The target is a phage terminase from Klebsiella, possibly just one domain of it.

Target sequence: MLTPAQRHFQKVMAERRGISDERDAETRTAHEQILFRLHMHKSSLSQIQSRQAKAAVKASILPEFQGWIDGTIEGDSGRADPVITTLMVWAVDCSDYALALRIGRYVVKHGLRHAG

Starting antibody Fv, numbered sequentially along its heavy (H:) and light (L:) chains: VH: DVQLQESGPSLVKPSQTLSLTCSVTGDSTTIDYWSWIRKFPGNRLEYMGYVDKDGYALYNPSLKSRISITRDTSKNQYYLDLNSVTTEDTATYYCANNNPYYWGQGTLVTVSA VL: DIVLTQSPATLSVTPGNSVSLSCRASQSIGRSAHWYQQKSHESPRLLIKYASTRPSGIPSRFSGSGSGTDFTLSINSVETEDFGMYFCQQAMLFLVTFGGGTKLEIK

The two are predicted to dock like this:
């Protein structure tokens, strides 16, 4: 579970990434870590057979990304990000429709695609 | 089930590029990323990096100027290229999928003049 | 980088006795610790995932415990096929890192 400081760090890094260039090492490192966390969860989920069991696990995972979600949406840059599009799909999969709609408005506004 | 098999040269000269292939057979549709990990003489394991199904790669910072991990989805193959090798790159190289990892057989690569 | 320190480096044991192997992380990794066994001439084999979960096919004499920074692999009643190397791994943060290993050998 994220501490308040860790959530705040995610939010700041996600927001700043939207306007940073490729040479900003801090936002680049932060994105690499959040992408790694996403990949670790994908690996764990791939070993679960039941769609219902996967959905429960996705619901327990989503709070770990709350800072990233908040920063990405509030920064409103539309920069391509496989993390945010994956999290939209997971929100749908676990029936968190309030979160799915919030992310979905951002994704539609900027014409983003789930890269898978 | 998925099977992983590494292939490539067993001997490479210093300053050359080490190129290895990981061939994946079986049902790979559940695999999200593919890693390269090496074991040095003396049993030290080092994570080298991975490539995901969309071609995004993350690399060990100590290697990032010399390493490339890529894929060819049409061949179901994953590649490691390590440039400018030295004798310190002598190791057994493994490909692995998912985390926690399921490992290939491993291939010993010796870097020697 | 998160450093994993395994101790002891070598553990000599008579078959039938029980042992515990230690892995300490330089910072909290929650329960994102995995244990592998590597016997001579074999690839590493996953024994324990997420600190304490035993995958299907792993004998019940293997168990794992711990969270945060201190992790233990226990082998109850060691068998002759258990001798070899044991590694811990963290997957909390990139770069993924491994411990230096513990060699389990016959006393």
């Amino acid at each position: 579970m994220l501490t308040p400081a860790q959530r705040h760090f995610q939010k700041v890094m996600a927001e700043r990434r939207g306007i940073s260039d490729e040479r900003d090492a801090e936002t680049r490192t932060a994105h690499e870590q959040i992408l790694f966390r996403l990949h670790m969860h994908k690996s764990s989920l791939s070993q679960i057979q039941s769609r219902q069991a996967k959905a429960a696990v996705k619901a327990s995972i989503l709070p770990e990304f709350q800072g990233w979600i908040d920063g990405t949406i509030e920064g409103d840059s539309g920069r391509a990000d496989p993390v945010i599009t994956t999290l939209m799909v997971w929100a749908v999969d676990c029936s968190d429709y309030a979160l799915a709609l919030r992310i979905g408005r951002y994704v539609v506004k900027h014409g983003l695609r789930h890269a898978g | 089930d998925v099977q992983l098999q590494e292939s490539g040269p067993s001997l490479v000269k210093p300053s050359q590029t080490l190129s290895l292939t990981c061939s994946v057979t079986g049902d790979s549709t559940t695999i999200d990323y593919w890693s390269w990990i090496r074991k040095f003489p003396g049993n030290r394991l080092e994570y080298m990096g991975y490539v995901d199904k969309d071609g995004y790669a993350l690399y060990n910072p100590s290697l990032k100027s010399r390493i490339s991990i890529t894929r060819d989805t049409s061949k179901n193959q994953y590649y490691l290229d390590l440039n400018s090798v030295t004798t310190e790159d002598t190791a057994t190289y493994y490909c692995a999928n998912n985390n926690p990892y399921y490992w290939g057989q491993g291939t010993l690569v010796t870097v020697s003049a | 980088d998160i450093v994993l320190t395994q101790s002891p480096a070598t553990l000599s044991v008579t078959p039938g006795n029980s042992v515990s192997l230690s892995c300490r992380a330089s910072q909290s990794i929650g329960r994102s610790a995995h244990w592998y066994q590597q016997k001579s001439h074999e690839s590493p084999r996953l024994l324990i995932k997420y600190a304490s979960t035993r995958p299907s096919g792993i004998p019940s004499r293997f168990s794992g415990s711990g969270s945060g920074t201190d992790f233990t692999l226990s082998i109850n009643s060691v068998e002759t096929e258990d001798f070899g190397m044991y590694f811990c791994q963290q997957a909390m943060l990139f770069l993924v890192t491994f411990g230096g290993g513990t060699k389990l050998e016959i006393k």

All the structures and binding outcomes here were estimated by computation, and none was measured.

## Design 1

With K to S at position H:53, Y to W at L:50 and F to T at L:94, this variant of the starting antibody was predicted to be a much weaker binder. Originally, H:K53 and L:Y50 only grazed the target, whereas L:F94 in CDR-L3 lay against the target's F36 and made a backbone hydrogen bond to Q33 (target residues carry no prefix). The variant had no reliable pose. Losing that aromatic ring was a plausible cause, though the mutations were not separated.

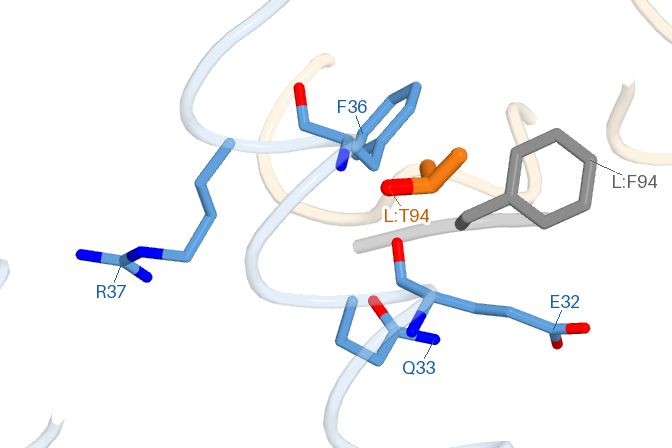
F to T at L:94, overlaid on the earlier pose near Q33 and F36, with the old side chain gray, the new one orange and target residues blue. Throughout, dashed lines are the polar contacts of just the one model drawn; a bond that most other predictions lack is treated as absent in the text.

## Design 2

Modeled next was T to S at H:29, which appeared to leave binding essentially unaffected. Neither residue at this CDR-H1 position made steady contact, so the missing methyl group probably mattered little. The starting antibody remained the current lead.

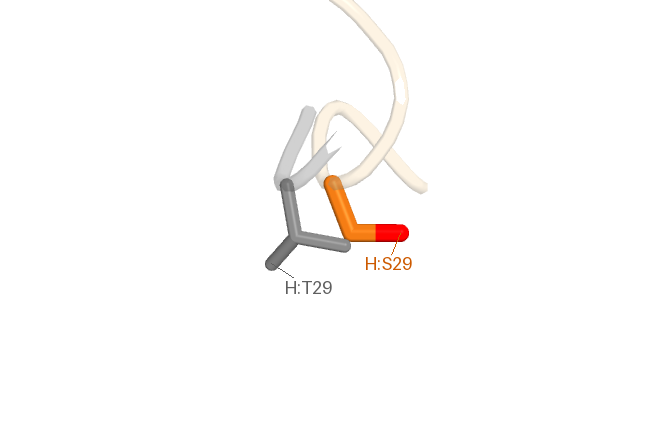
T to S at H:29, with no target residue near enough to draw.

## Design 3

In this binder, Y to R at L:50 did little to alter predicted binding, and was not kept. The CDR-L2 tyrosine had only brushed M40 and S44, and arginine found no steady partner. Apparently there was little to lose here.

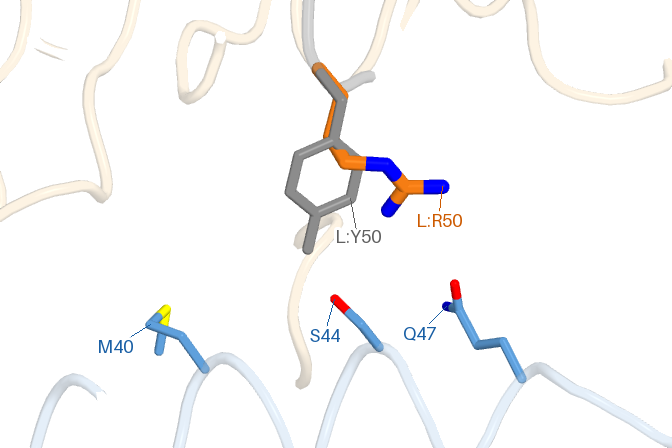
Y to R at L:50, with M40, S44 and Q47.

## Design 4

Following A to V at L:91, predicted affinity decreased sharply relative to the current lead. Alanine had sat just within reach of F36 and M40, and with valine no pose could be trusted. A branched side chain may have been hard to accommodate there.

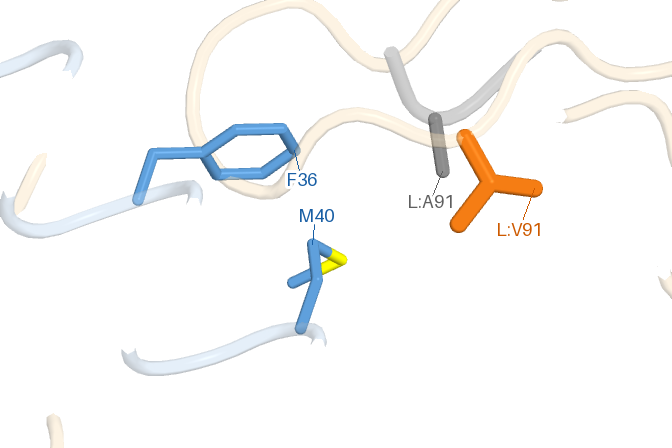
A to V at L:91, overlaid on the earlier pose beside F36 and M40.

## Design 5

The bottom line on D to Y at H:32, Y to F at H:50 and A to S at L:91 was far poorer predicted binding. H:D32 had rested against K42, while H:Y50 lay against F36 and H39 and hydrogen-bonded to the latter. Phenylalanine lacks the hydroxyl for such a bond, and serine added polarity near F36 and M40. With three mutations and no dependable pose, however, the cause stayed open.

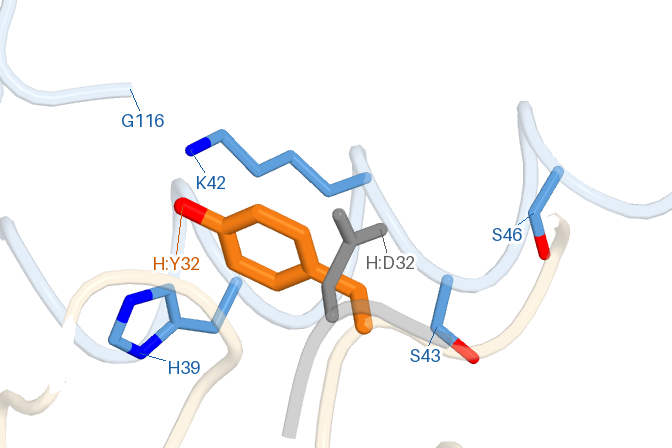
D to Y at H:32, overlaid on the earlier pose near H39, K42 and S43.

## Design 6

With D to K at H:32, Y to R at H:56 and L to N at L:93 introduced, predicted affinity fell steeply. H:Y56 had leaned on P82, and L:L93 had lightly touched Q33 and F36. No convincing pose emerged. Placing a lysine beside the target's K42 could have caused repulsion, but that mutation was not isolated.

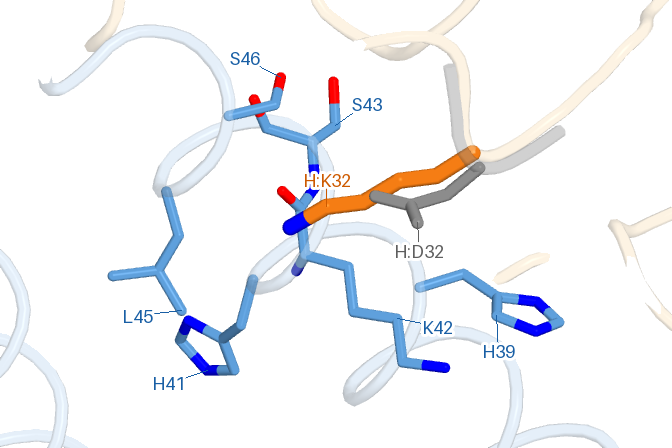
D to K at H:32, overlaid on the earlier pose near H39, K42 and S43.

## Design 7

The variant with Y to I at H:33, K to D at H:53 and N to L at H:98 was predicted to be a much stronger binder than the current lead. Isoleucine kept the tyrosine's contacts with H39 and M40. Position H:53 went from grazing G116 to having no steady partner, and H:98 traded packing against S43 for light contact with M40 and S43.

The gains appeared nearby: H:T30 met S46, and H:D32 packed against H39 and hydrogen-bonded to it. A smaller residue at H:33 may have let CDR-H1 settle closer to the helix, but the credit belonged to the trio. All three were carried forward.

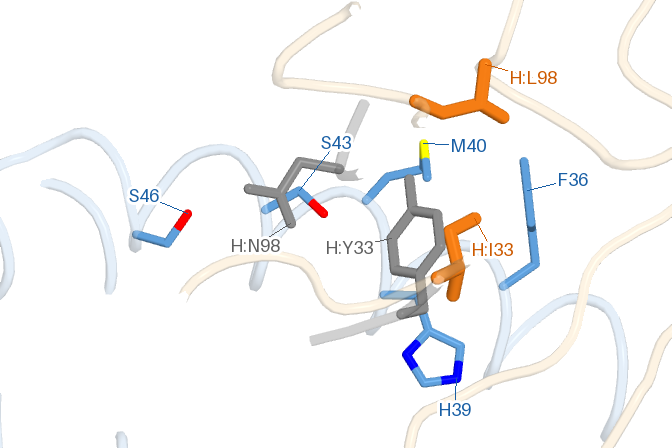
Y to I at H:33 and N to L at H:98, with F36, H39, M40, S43 and S46.

## Design 8

Here the model combined A to V at L:91, F to L at L:94 and V to I at L:96, which appeared to impair binding. The valine packed against M40 and made a backbone hydrogen bond to R37, and the other two positions kept their partners. But the pose shifted. Although CDR-H3 gained contacts, H:T30 lost S46 and H:D32 lost H39. Those losses seemingly outweighed the gains, and design 7 remained the current lead.

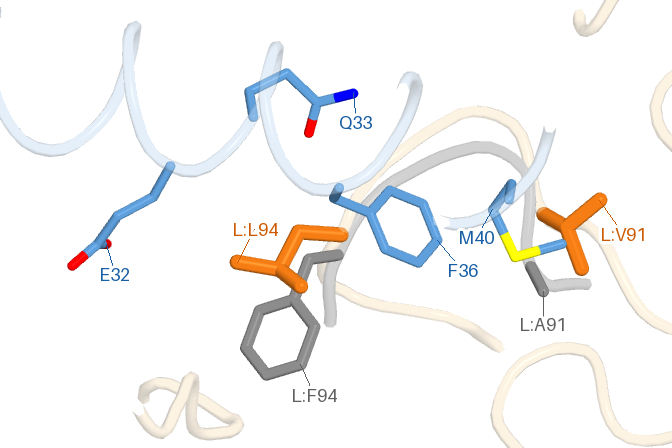
F to L at L:94 and A to V at L:91, with Q33, F36 and M40.

## Design 9

In this binder, F to I at L:94 greatly reduced predicted binding. Phenylalanine had engaged Q33 and F36, whereas isoleucine gave no credible pose. Since both are hydrophobic, the ring's broad, flat surface was probably what suited F36.

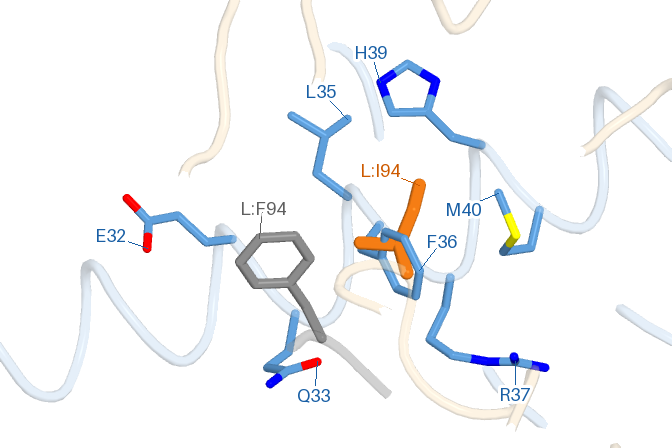
F to I at L:94, overlaid on the earlier pose near Q33 and F36.

## Design 10

Following V to I at L:96, predicted affinity decreased against the current lead. Both residues packed against F36. Yet while H:Y56 gained L35, H:D32 lost H39 and H:I33 lost M40. One extra carbon may have nudged the heavy chain out of place, echoing design 8.

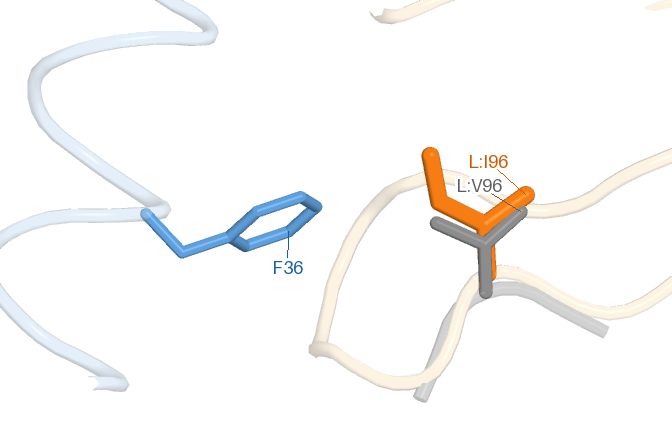
V to I at L:96, beside F36.

## Design 11

The verdict on A to V at L:91, now alone in the current lead, was much poorer predicted binding. Alanine's slight contacts with F36, R37 and M40 gave way to an unresolved pose. Valine had found a place only in design 8, with altered neighbors and a shifted pose, suggesting that room here was limited.

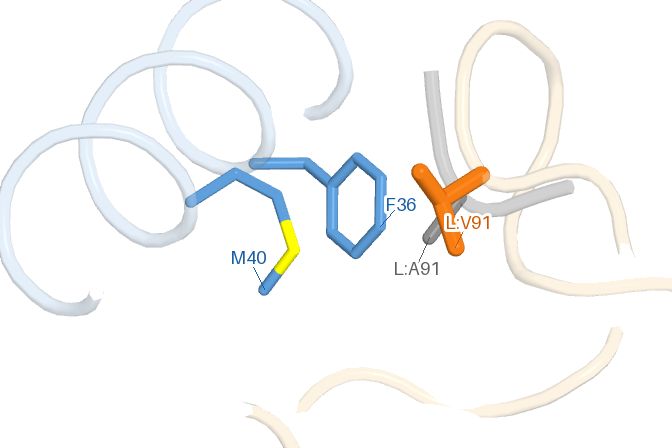
A to V at L:91, overlaid on the earlier pose beside F36 and M40.

## Design 12

With D to S at H:54, Y to D at L:50 and L to G at L:93 introduced, predicted affinity dropped heavily. H:54 lost its faint contact with A115, and glycine only skimmed Q33, where leucine had packed. In the current lead, unlike the start, L:Y50 hydrogen-bonded to S44. That bond vanished, as did the one from L:K49 to Q47. New contacts from H:I33 and H:N99 apparently did not compensate, though no single mutation could be blamed.

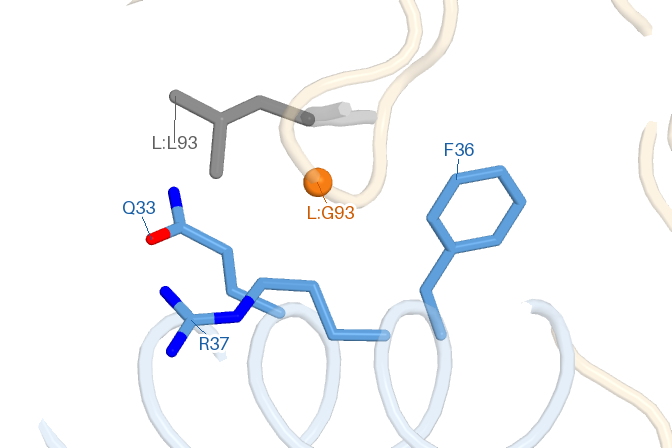
L to G at L:93, with Q33, F36 and R37.

## Design 13

The variant with only F to L at L:94 was predicted to be a far weaker binder than the current lead. It had no trustworthy pose, although leucine had preserved the contacts with Q33 and F36 in design 8. Every design that removed this ring fared worse, pointing to a preference for aromatic packing.

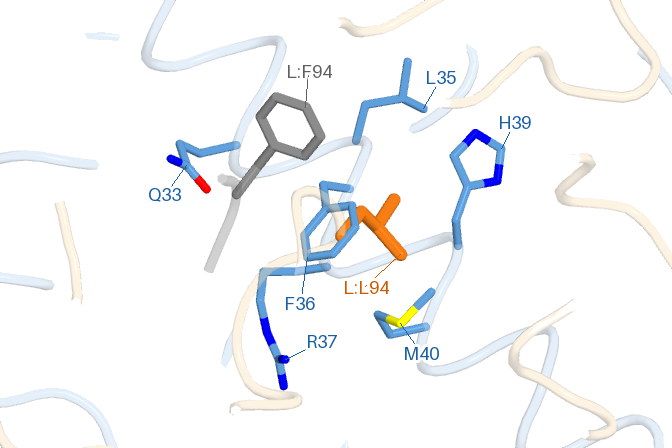
F to L at L:94, overlaid on the earlier pose near Q33 and F36.

## Design 14

This time the model held D to I at H:32, which appeared to enhance binding. Isoleucine gave up aspartate's hydrogen bond to H39, but still packed against H39 and K42 and added S43. H:Y50 regained its hydrogen bond to H39, H:Y56 met P82 and H:L58 met L35, while L:K49 lost its bond to Q47.

Lysine has a long hydrocarbon stem, so a compact nonpolar neighbor can suit it. That packing may have mattered more than charge here. This became the current lead.

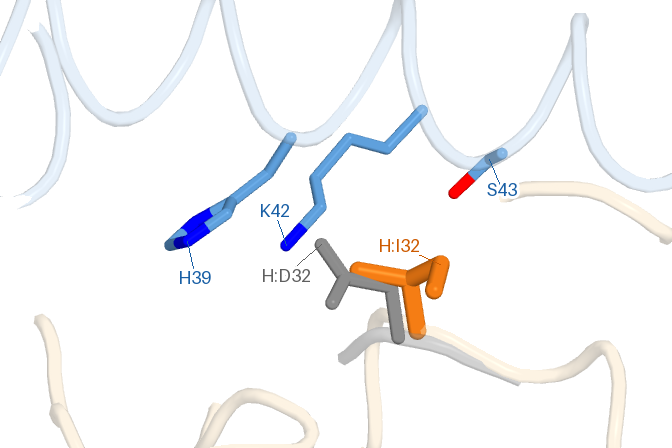
D to I at H:32, with H39, K42 and S43.

## Design 15

In this binder, D to A at H:52 boosted predicted binding. Alanine still touched H39 but could not keep aspartate's hydrogen bond. Instead, H:D54 packed against H39 and bonded to it. The smaller residue probably made room for this CDR-H2 neighbor to take over, and the mutation was kept.

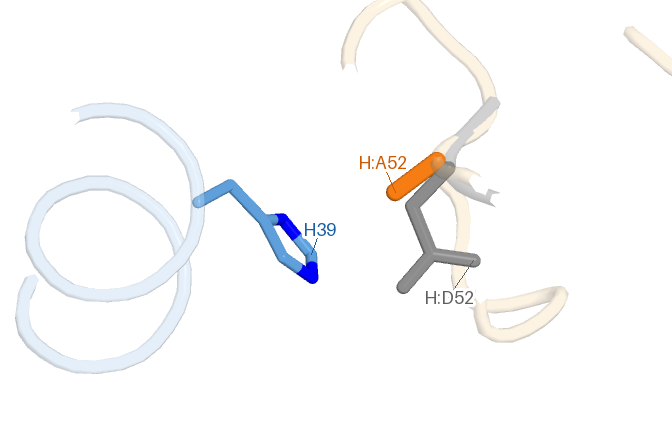
D to A at H:52, beside H39.

## Design 16

After Y to N at H:101, predicted affinity was roughly maintained relative to the current lead. The CDR-H3 tyrosine had barely reached M40, and asparagine made no steady contact. H:L98 also lost M40 and L:L93 lost Q33, and the contacts did not explain why this cost so little. The mutation was not kept.

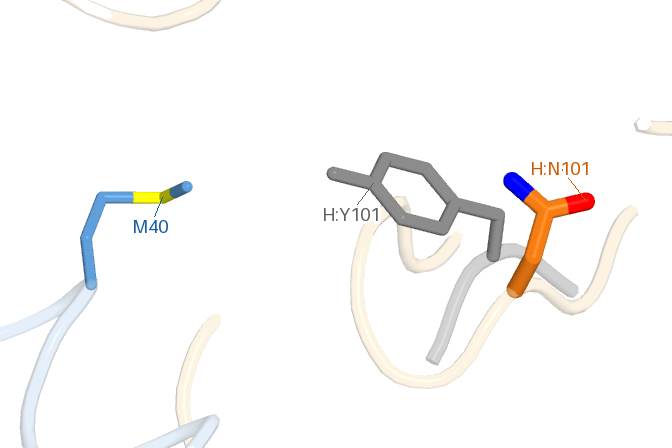
Y to N at H:101, near M40.

## What the predictions favor

The best overall was design 15, with a confidently modeled interface and far better predicted binding than the start. It carried H:I32, H:I33, H:A52, H:D53 and H:L98, with the light chain unchanged.

Final sequence: VH: DVQLQESGPSLVKPSQTLSLTCSVTGDSTTIIIWSWIRKFPGNRLEYMGYVADDGYALYNPSLKSRISITRDTSKNQYYLDLNSVTTEDTATYYCANLNPYYWGQGTLVTVSA VL: DIVLTQSPATLSVTPGNSVSLSCRASQSIGRSAHWYQQKSHESPRLLIKYASTRPSGIPSRFSGSGSGTDFTLSINSVETEDFGMYFCQQAMLFLVTFGGGTKLEIK

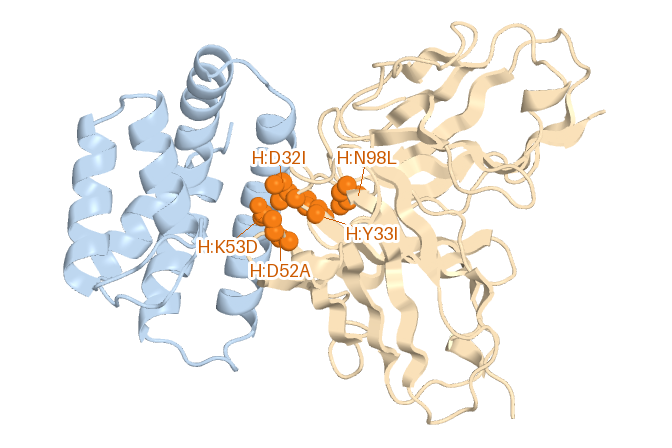
The final complex, with the target pale blue, the binder pale orange and the mutated side chains as orange spheres.

The predictions favored a close fit along the target's helical face from E32 to Q47, centered on F36, H39 and M40. Around F36, they favored an aromatic L:F94, a small L:A91 and valine at L:96, with H:Y50 and H:L58 alongside. Across H39 to S43, they favored aliphatic side chains at H:32, H:33 and H:98, the last two tested only within a group.

H39 was best served by a small H:A52, with hydrogen bonds from H:Y50 and H:D54. Further polar contacts in the final model included a salt bridge from H:D53 to K42 and hydrogen bonds from H:N99 to S44 and Q47, though their individual worth was untested.

The models argued against removing the L:94 ring or adding bulk at L:91 or L:96, and less conclusively against tyrosine or lysine at H:32. Even hydrophobic swaps that looked conservative were predicted to weaken binding beside F36.